# Fitting a nanobody to a bacteriophage head-tail adaptor

How can a binder cover exposed hydrophobic side chains while accommodating the acidic and basic residues around them? That is the problem posed by this site, formed mostly of β-strands, on a bacteriophage head-tail adaptor from Bacteroides. All structures and outcomes here are computed, and none comes from measurement.

Target: MRAALLREFIIIYRYENIQSETGQITKEKKEIALLRAYRLKSTGQNKEVAKELFDSQSIVFQIRYFPDIQDSDIISYKDTEYKITFIDENIWDRTLKITVQKINK

Starting nanobody: QVQLVETGGGLVQPGGSLRLSCTASGFSSSYQIGTWYRQAPGKQRELVAVITFRSGLTNYTDSVRGRFTISRDNTKNMVYLQMNSLKPEDTAVYYCNVDYSSSWGQGTQVTVSS

Co-folded model of the target and the binder:
């Protein structure tokens, strides 16, 4: 993947359970990585029919290989959080395509 | 609404250094991300460097990696850009932002000329 395509930045967040000294469990949001990303153009010529099922809140990011990513991680992009719905690894070029969907409160 | 003020620009020779400062003010006292952009004449504004306020993770475009350093001061709501080994292609107006707000400052001019 050419570096000139990596024009976006994403943050990977991970929630971890933390047990206090009293045994109470709380969730802590951890910043895992700040990565460059390519936002793939969603308008595929042959895929317009299926596009309506994913709606306009879905984005595909391509990043360089990052093995620590988990499908439960949260992606922050331009101050908006997204859940990961799919991770597609390309072994030949050592990249990941990450499909994310905006988290509606 | 956030107000952004950039300072520290100037005229320098190739190989020189500058340190840019960004003050963010508004009704929020806590920001998640700080950014620096630049815009050369006739070009679109491009993102140059990013920092997370909480843990200080950073990232850069390839053209500035190793020469520029983004940093922040949480207590003053400030973001900085240390620019070393400046090149003529770094000439631009530099803008900061916090939390990708829709607000923009006037920017600060950086000119690298022999």

Numbering is sequential along each chain, with no antibody scheme. Each variant is built from and compared with the reference, the best design so far, initially the starting nanobody.

## Y100I

Q: What happens when isoleucine replaces Y100 in CDR3?

A: Predicted binding is much weaker. The tyrosine rests against target K78, whereas the variant has no reliable placement on the target, leaving the cause uncertain.

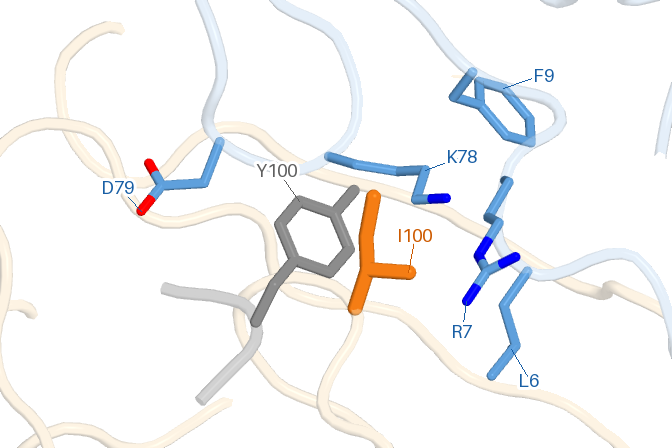
Y100I near target F9, K78 and D79, with the old side chain gray, the new one orange and target residues blue. Throughout, dashed lines are the polar contacts of just the one model drawn; a bond that most other predictions lack is treated as absent in the text.

## D99S

Q: How does exchanging CDR3's aspartate for serine affect the design?

A: Predicted binding is improved, and D99S enters the reference. Either residue only grazes target D79, so relief of charge repulsion is plausible. Binder I33 shifts from target I11 to F9, binder T35 replaces N59 against that ring, and binder T52 reaches target L34.

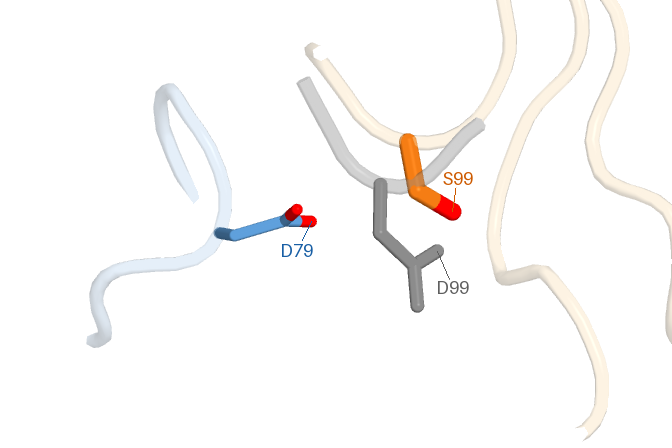
D99S beside target D79.

## L57K

Q: Can lysine stand in for L57 in CDR2?

A: The mutation is predicted to be severely damaging. Leucine lies against target E31 and A33, but no dependable complex emerges with lysine. Leucine's shape may matter more than an opposite charge near that glutamate.

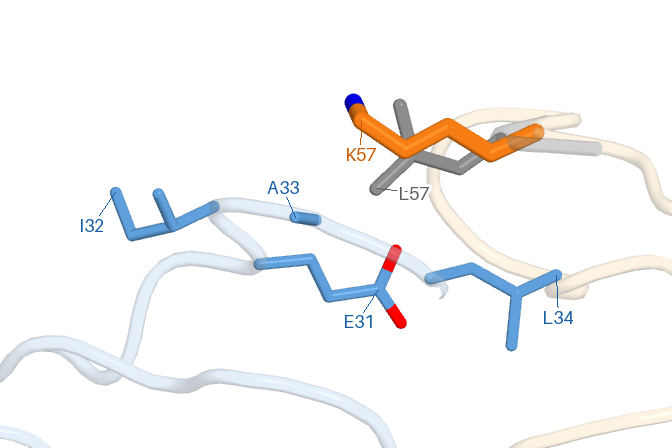
L57K with target E31 through L34.

## V50I, S55P and Y100N

Q: What follows from combining V50I and S55P in CDR2 with Y100N in CDR3?

A: Predicted binding is greatly reduced, with no convincing docking. In the reference, V50 covers target F9 and L34, S55 hydrogen-bonds to target E31, and Y100 meets target F9 and K78. No single mutation can be blamed.

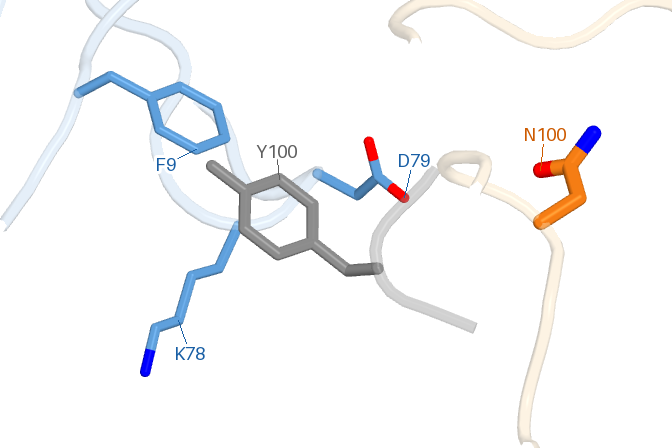
Y100N overlaid on the reference pose, near target F9, K78 and D79.

## Y100P

Q: What does proline do at CDR3 position 100?

A: This variant is predicted to bind more weakly. Tyrosine's packing on target F9 and K78 disappears, along with its hydrogen bond to the K78 backbone. Proline merely brushes target D79, and a new bond from binder S99 to that aspartate apparently cannot compensate.

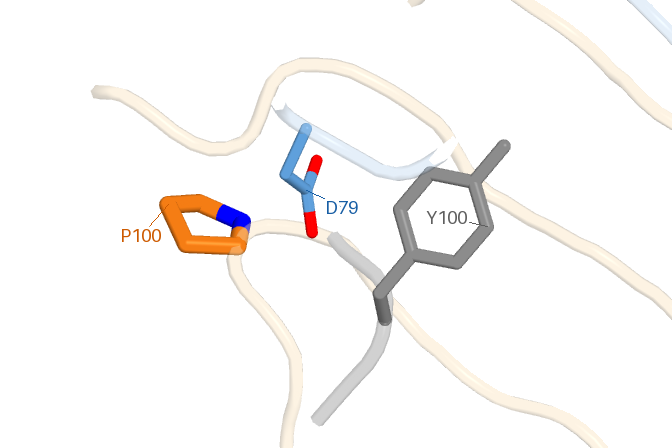
Y100P near target D79, with the reference overlaid on the new pose.

## Q32L, F53L and R54E

Q: How does Q32L in CDR1 fare alongside F53L and R54E in CDR2?

A: Predicted binding is far weaker, and the complex is uncertain. Leucine cannot keep Q32's hydrogen bond to target Y13, while R54E puts an acid near target E31. Binder F53 has no stable contact to lose, but the three effects remain inseparable.

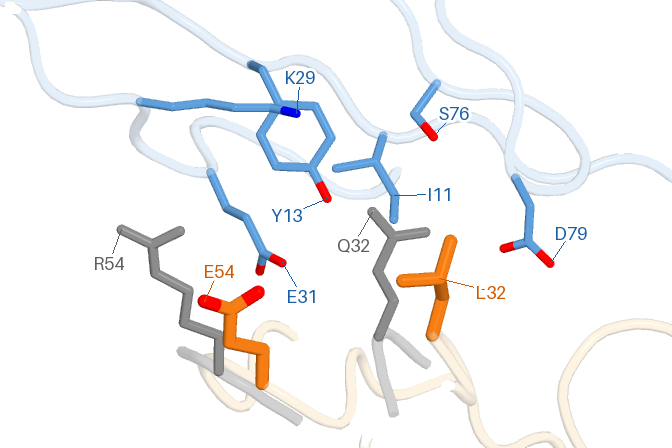
Q32L and R54E among target I11, Y13, K29 and E31.

## I33Y

Q: What is the effect of tyrosine at CDR1 position 33?

A: The variant is predicted to bind more tightly and becomes the reference. Isoleucine contacts target F9, while tyrosine spans F9 and I11, probably covering the hydrophobic patch more fully. Binder Y100 leaves target F9 and gains a backbone hydrogen bond to target D79.

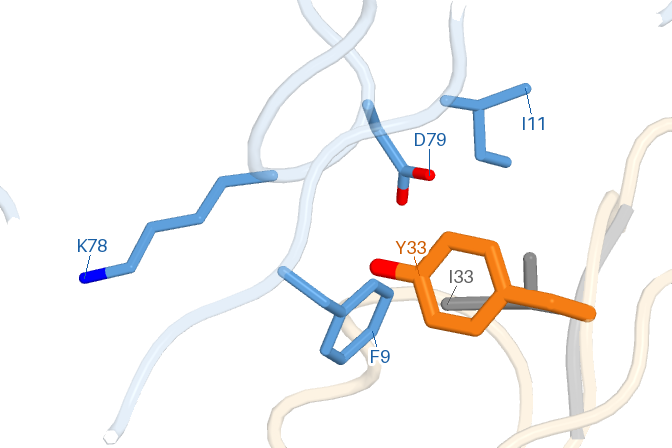
I33Y with target F9, I11, K78 and D79.

## R54K, S55I and L57A

Q: What if these three CDR2 residues change together?

A: Predicted binding is sharply reduced, and no trustworthy pose results. S55I removes the hydroxyl that bonds to target E31, and L57A shortens a side chain covering target E31, A33 and L34. Either could matter, as could R54K, although the arginine makes little contact.

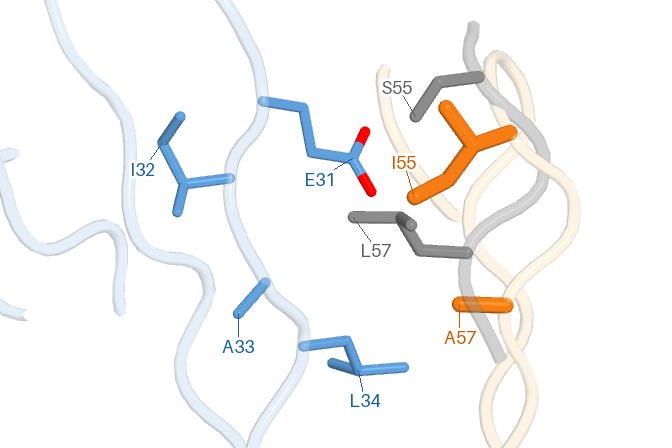
L57A and S55I beside target E31 through L34.

## V50Y

Q: How does an aromatic ring suit CDR2 position 50?

A: It is predicted to be highly damaging. Valine nestles against target F9 and L34, whereas the tyrosine variant cannot be placed reliably. The ring is probably too large for this space.

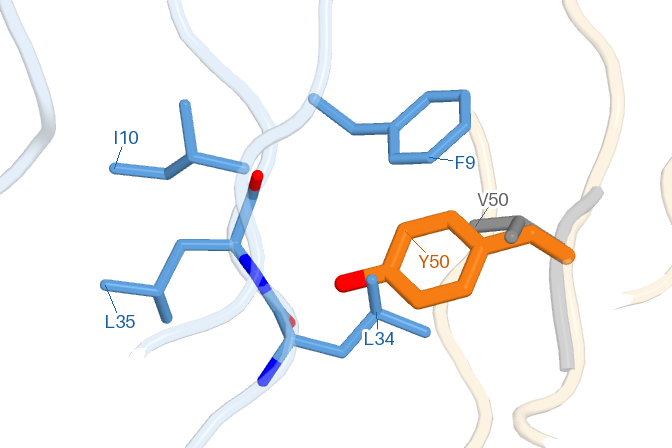
V50Y overlaid on the reference pose, near target F9 and L34.

## Q32K

Q: What does a positive charge at CDR1 position 32 do?

A: Predicted binding is essentially unchanged, so the reference stays. A hydrogen bond to target Y13 gives way to a salt bridge with target D79. Nearness to the positive target K29, and binder Y100's lost contacts with that aspartate, may offset the gain.

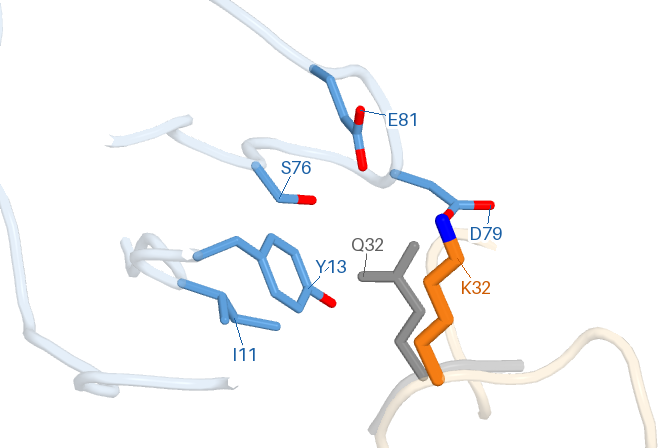
Q32K with target I11, Y13 and D79.

## S55D

Q: Can aspartate take the place of S55 in CDR2?

A: The variant is predicted to bind far more weakly and has no well-defined pose. Serine hydrogen-bonds to target E31. Aspartate's side chain cannot donate that bond and probably repels the glutamate.

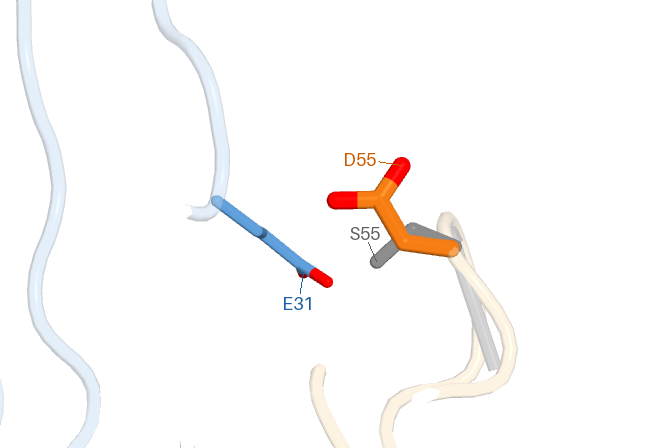
S55D overlaid on the reference pose, beside target E31.

## T58D

Q: What about aspartate at CDR2 position 58?

A: It is predicted to be tolerated, without benefit, and is not kept. Both residues only skim target L34, which may explain the indifference. A hydrogen bond from binder Q44 to target R7 disappears at no evident cost.

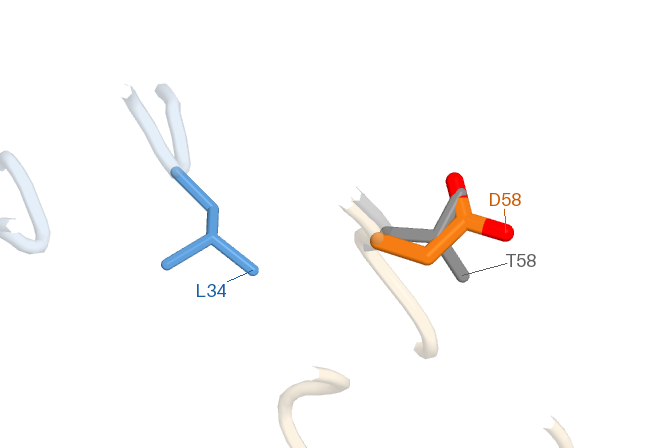
T58D beside target L34.

## L57F

Q: How does phenylalanine compare with leucine at CDR2 position 57?

A: Predicted binding is much weaker. The ring retains contact with target E31 and A33 but trades L34 for I32. A poorer fit is plausible, though this modest shift hardly explains so large a decline.

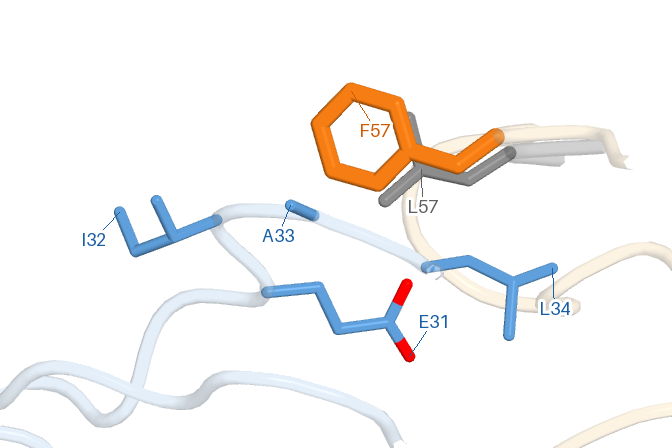
L57F with target E31, I32, A33 and L34.

## S55T

Q: What does adding a methyl group to CDR2's S55 do?

A: Predicted binding is greatly reduced. Threonine retains a hydroxyl that could bond to target E31 as serine's does, yet no credible complex forms. Its branch may crowd the site or distort the loop.

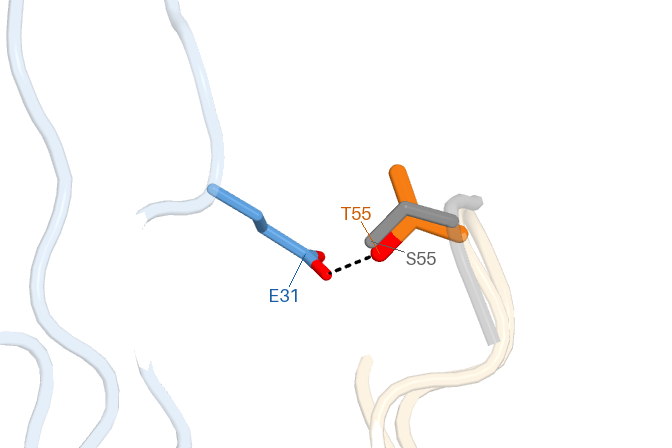
S55T beside target E31.

## T52N

Q: Can asparagine substitute for T52 in CDR2?

A: This mutation is predicted to be very damaging, leaving the pose unresolved. Threonine hydrogen-bonds to target E31 while packing against I11, E31 and L34. Asparagine lacks its methyl group and probably cannot fill both roles.

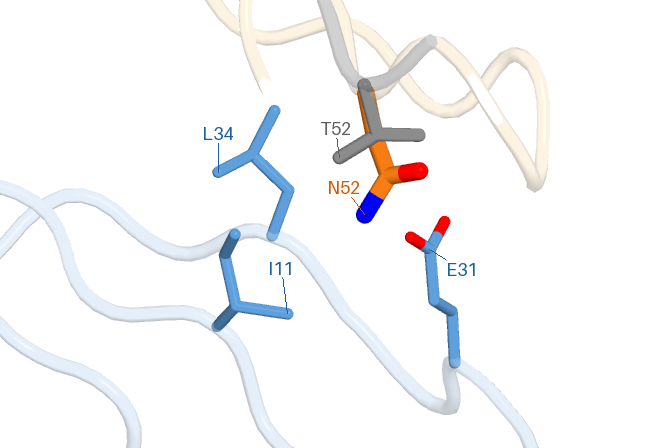
T52N overlaid on the reference pose, near target I11, E31 and L34.

## I51P, S55R and Y100V

Q: What results from I51P and S55R in CDR2 plus Y100V in CDR3?

A: Predicted binding is far weaker, with no reliable arrangement. I51 scarcely meets target L34, but proline could disturb the binder's backbone. The other mutations replace residues that engage target E31, K78 and D79, so several causes are possible.

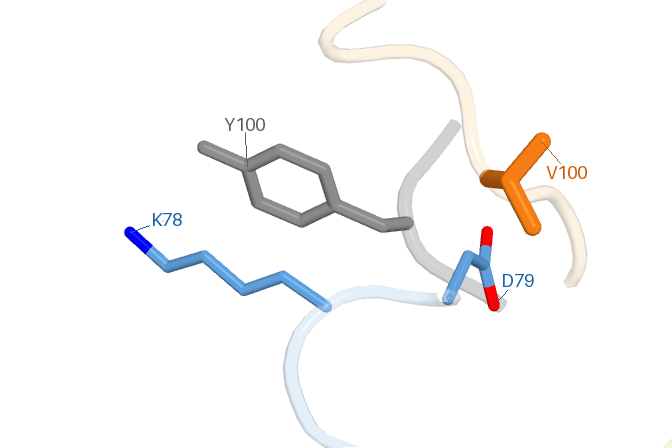
Y100V overlaid on the reference pose, near target K78 and D79.

## Q32K, R54K and Y100D

Q: What happens with Q32K in CDR1, R54K in CDR2 and Y100D in CDR3?

A: Together they are predicted to be advantageous, and all three enter the reference. Where R54 only grazes target E31, K54 forms a salt bridge with target E28. K32 gives up the bond to target Y13, and D100 loses tyrosine's hold on target K78 and D79. That target aspartate now packs against binder S99, and its backbone hydrogen-bonds to binder Y33. The credit belongs to the combination.

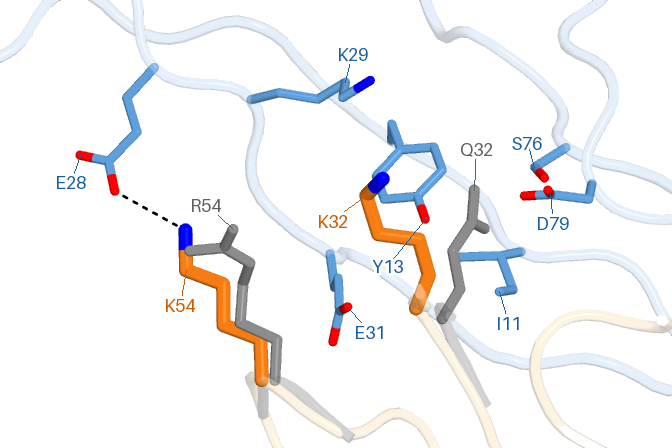
Q32K and R54K among target Y13, E28, E31 and D79.

## V50I

Q: How does V50I in CDR2 behave alone?

A: Predicted binding is reduced. Isoleucine, like valine, contacts target F9 and L34. However, binder Y33 and T35 lose target F9 as binder N59 gains it, and binder Y60 loses its backbone bond to target R36. The extra bulk may displace neighbouring contacts.

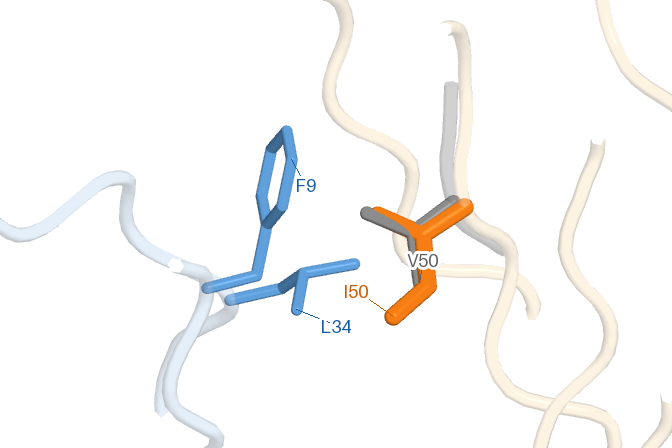
V50I with target F9 and L34.

## L57I

Q: Does it matter where the side chain branches at CDR2 position 57?

A: Isoleucine is predicted to bind more weakly here. It keeps leucine's contacts with target E31 and L34 but misses A33, suggesting that shape matters even at equal size.

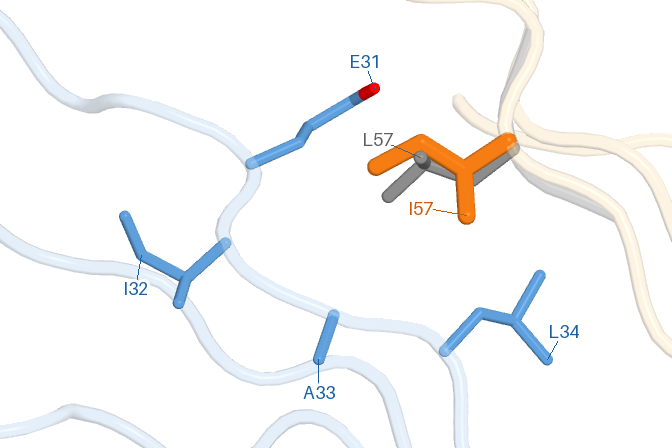
L57I beside target E31, A33 and L34.

## The resulting design

The best design carries Q32K, I33Y, R54K, D99S and Y100D. Its predicted binding is much stronger than the starting nanobody's, and its interface is modelled with confidence.

Final nanobody: QVQLVETGGGLVQPGGSLRLSCTASGFSSSYKYGTWYRQAPGKQRELVAVITFKSGLTNYTDSVRGRFTISRDNTKNMVYLQMNSLKPEDTAVYYCNVSDSSSWGQGTQVTVSS

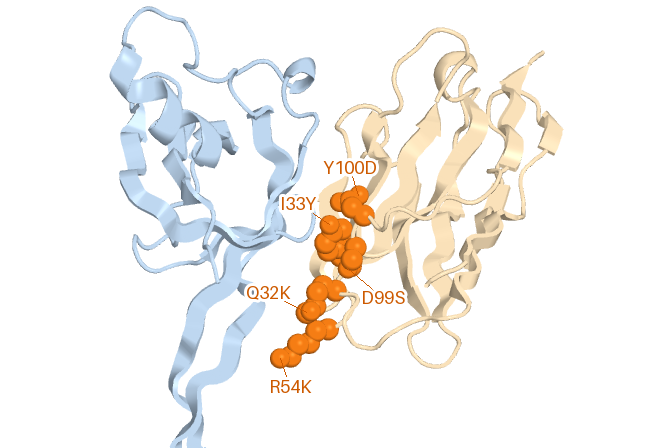
The whole complex, with the target pale blue, the binder pale orange and the mutated side chains as orange spheres.

## What this target wants

The predictions favor closely fitted cover over target F9, I11, A33 and L34. The binder supplies it with tyrosine at 33, compact valine at 50 and leucine at 57, supported by T35 and L47. Target E31 is best served by the hydroxyls of threonine at 52 and serine at 55. Binder N59 bonds to the target's L34 backbone, while binder D62 pairs with target R36 and R64.

Around this core, the predictions favor serine over aspartate at binder position 99, and the lysines at 32 and 54 with aspartate at 100 as a set. They disfavor extra bulk at 50, asparagine at 52, acid or branching at 55, replacing leucine at 57, and isoleucine or proline alone at 100.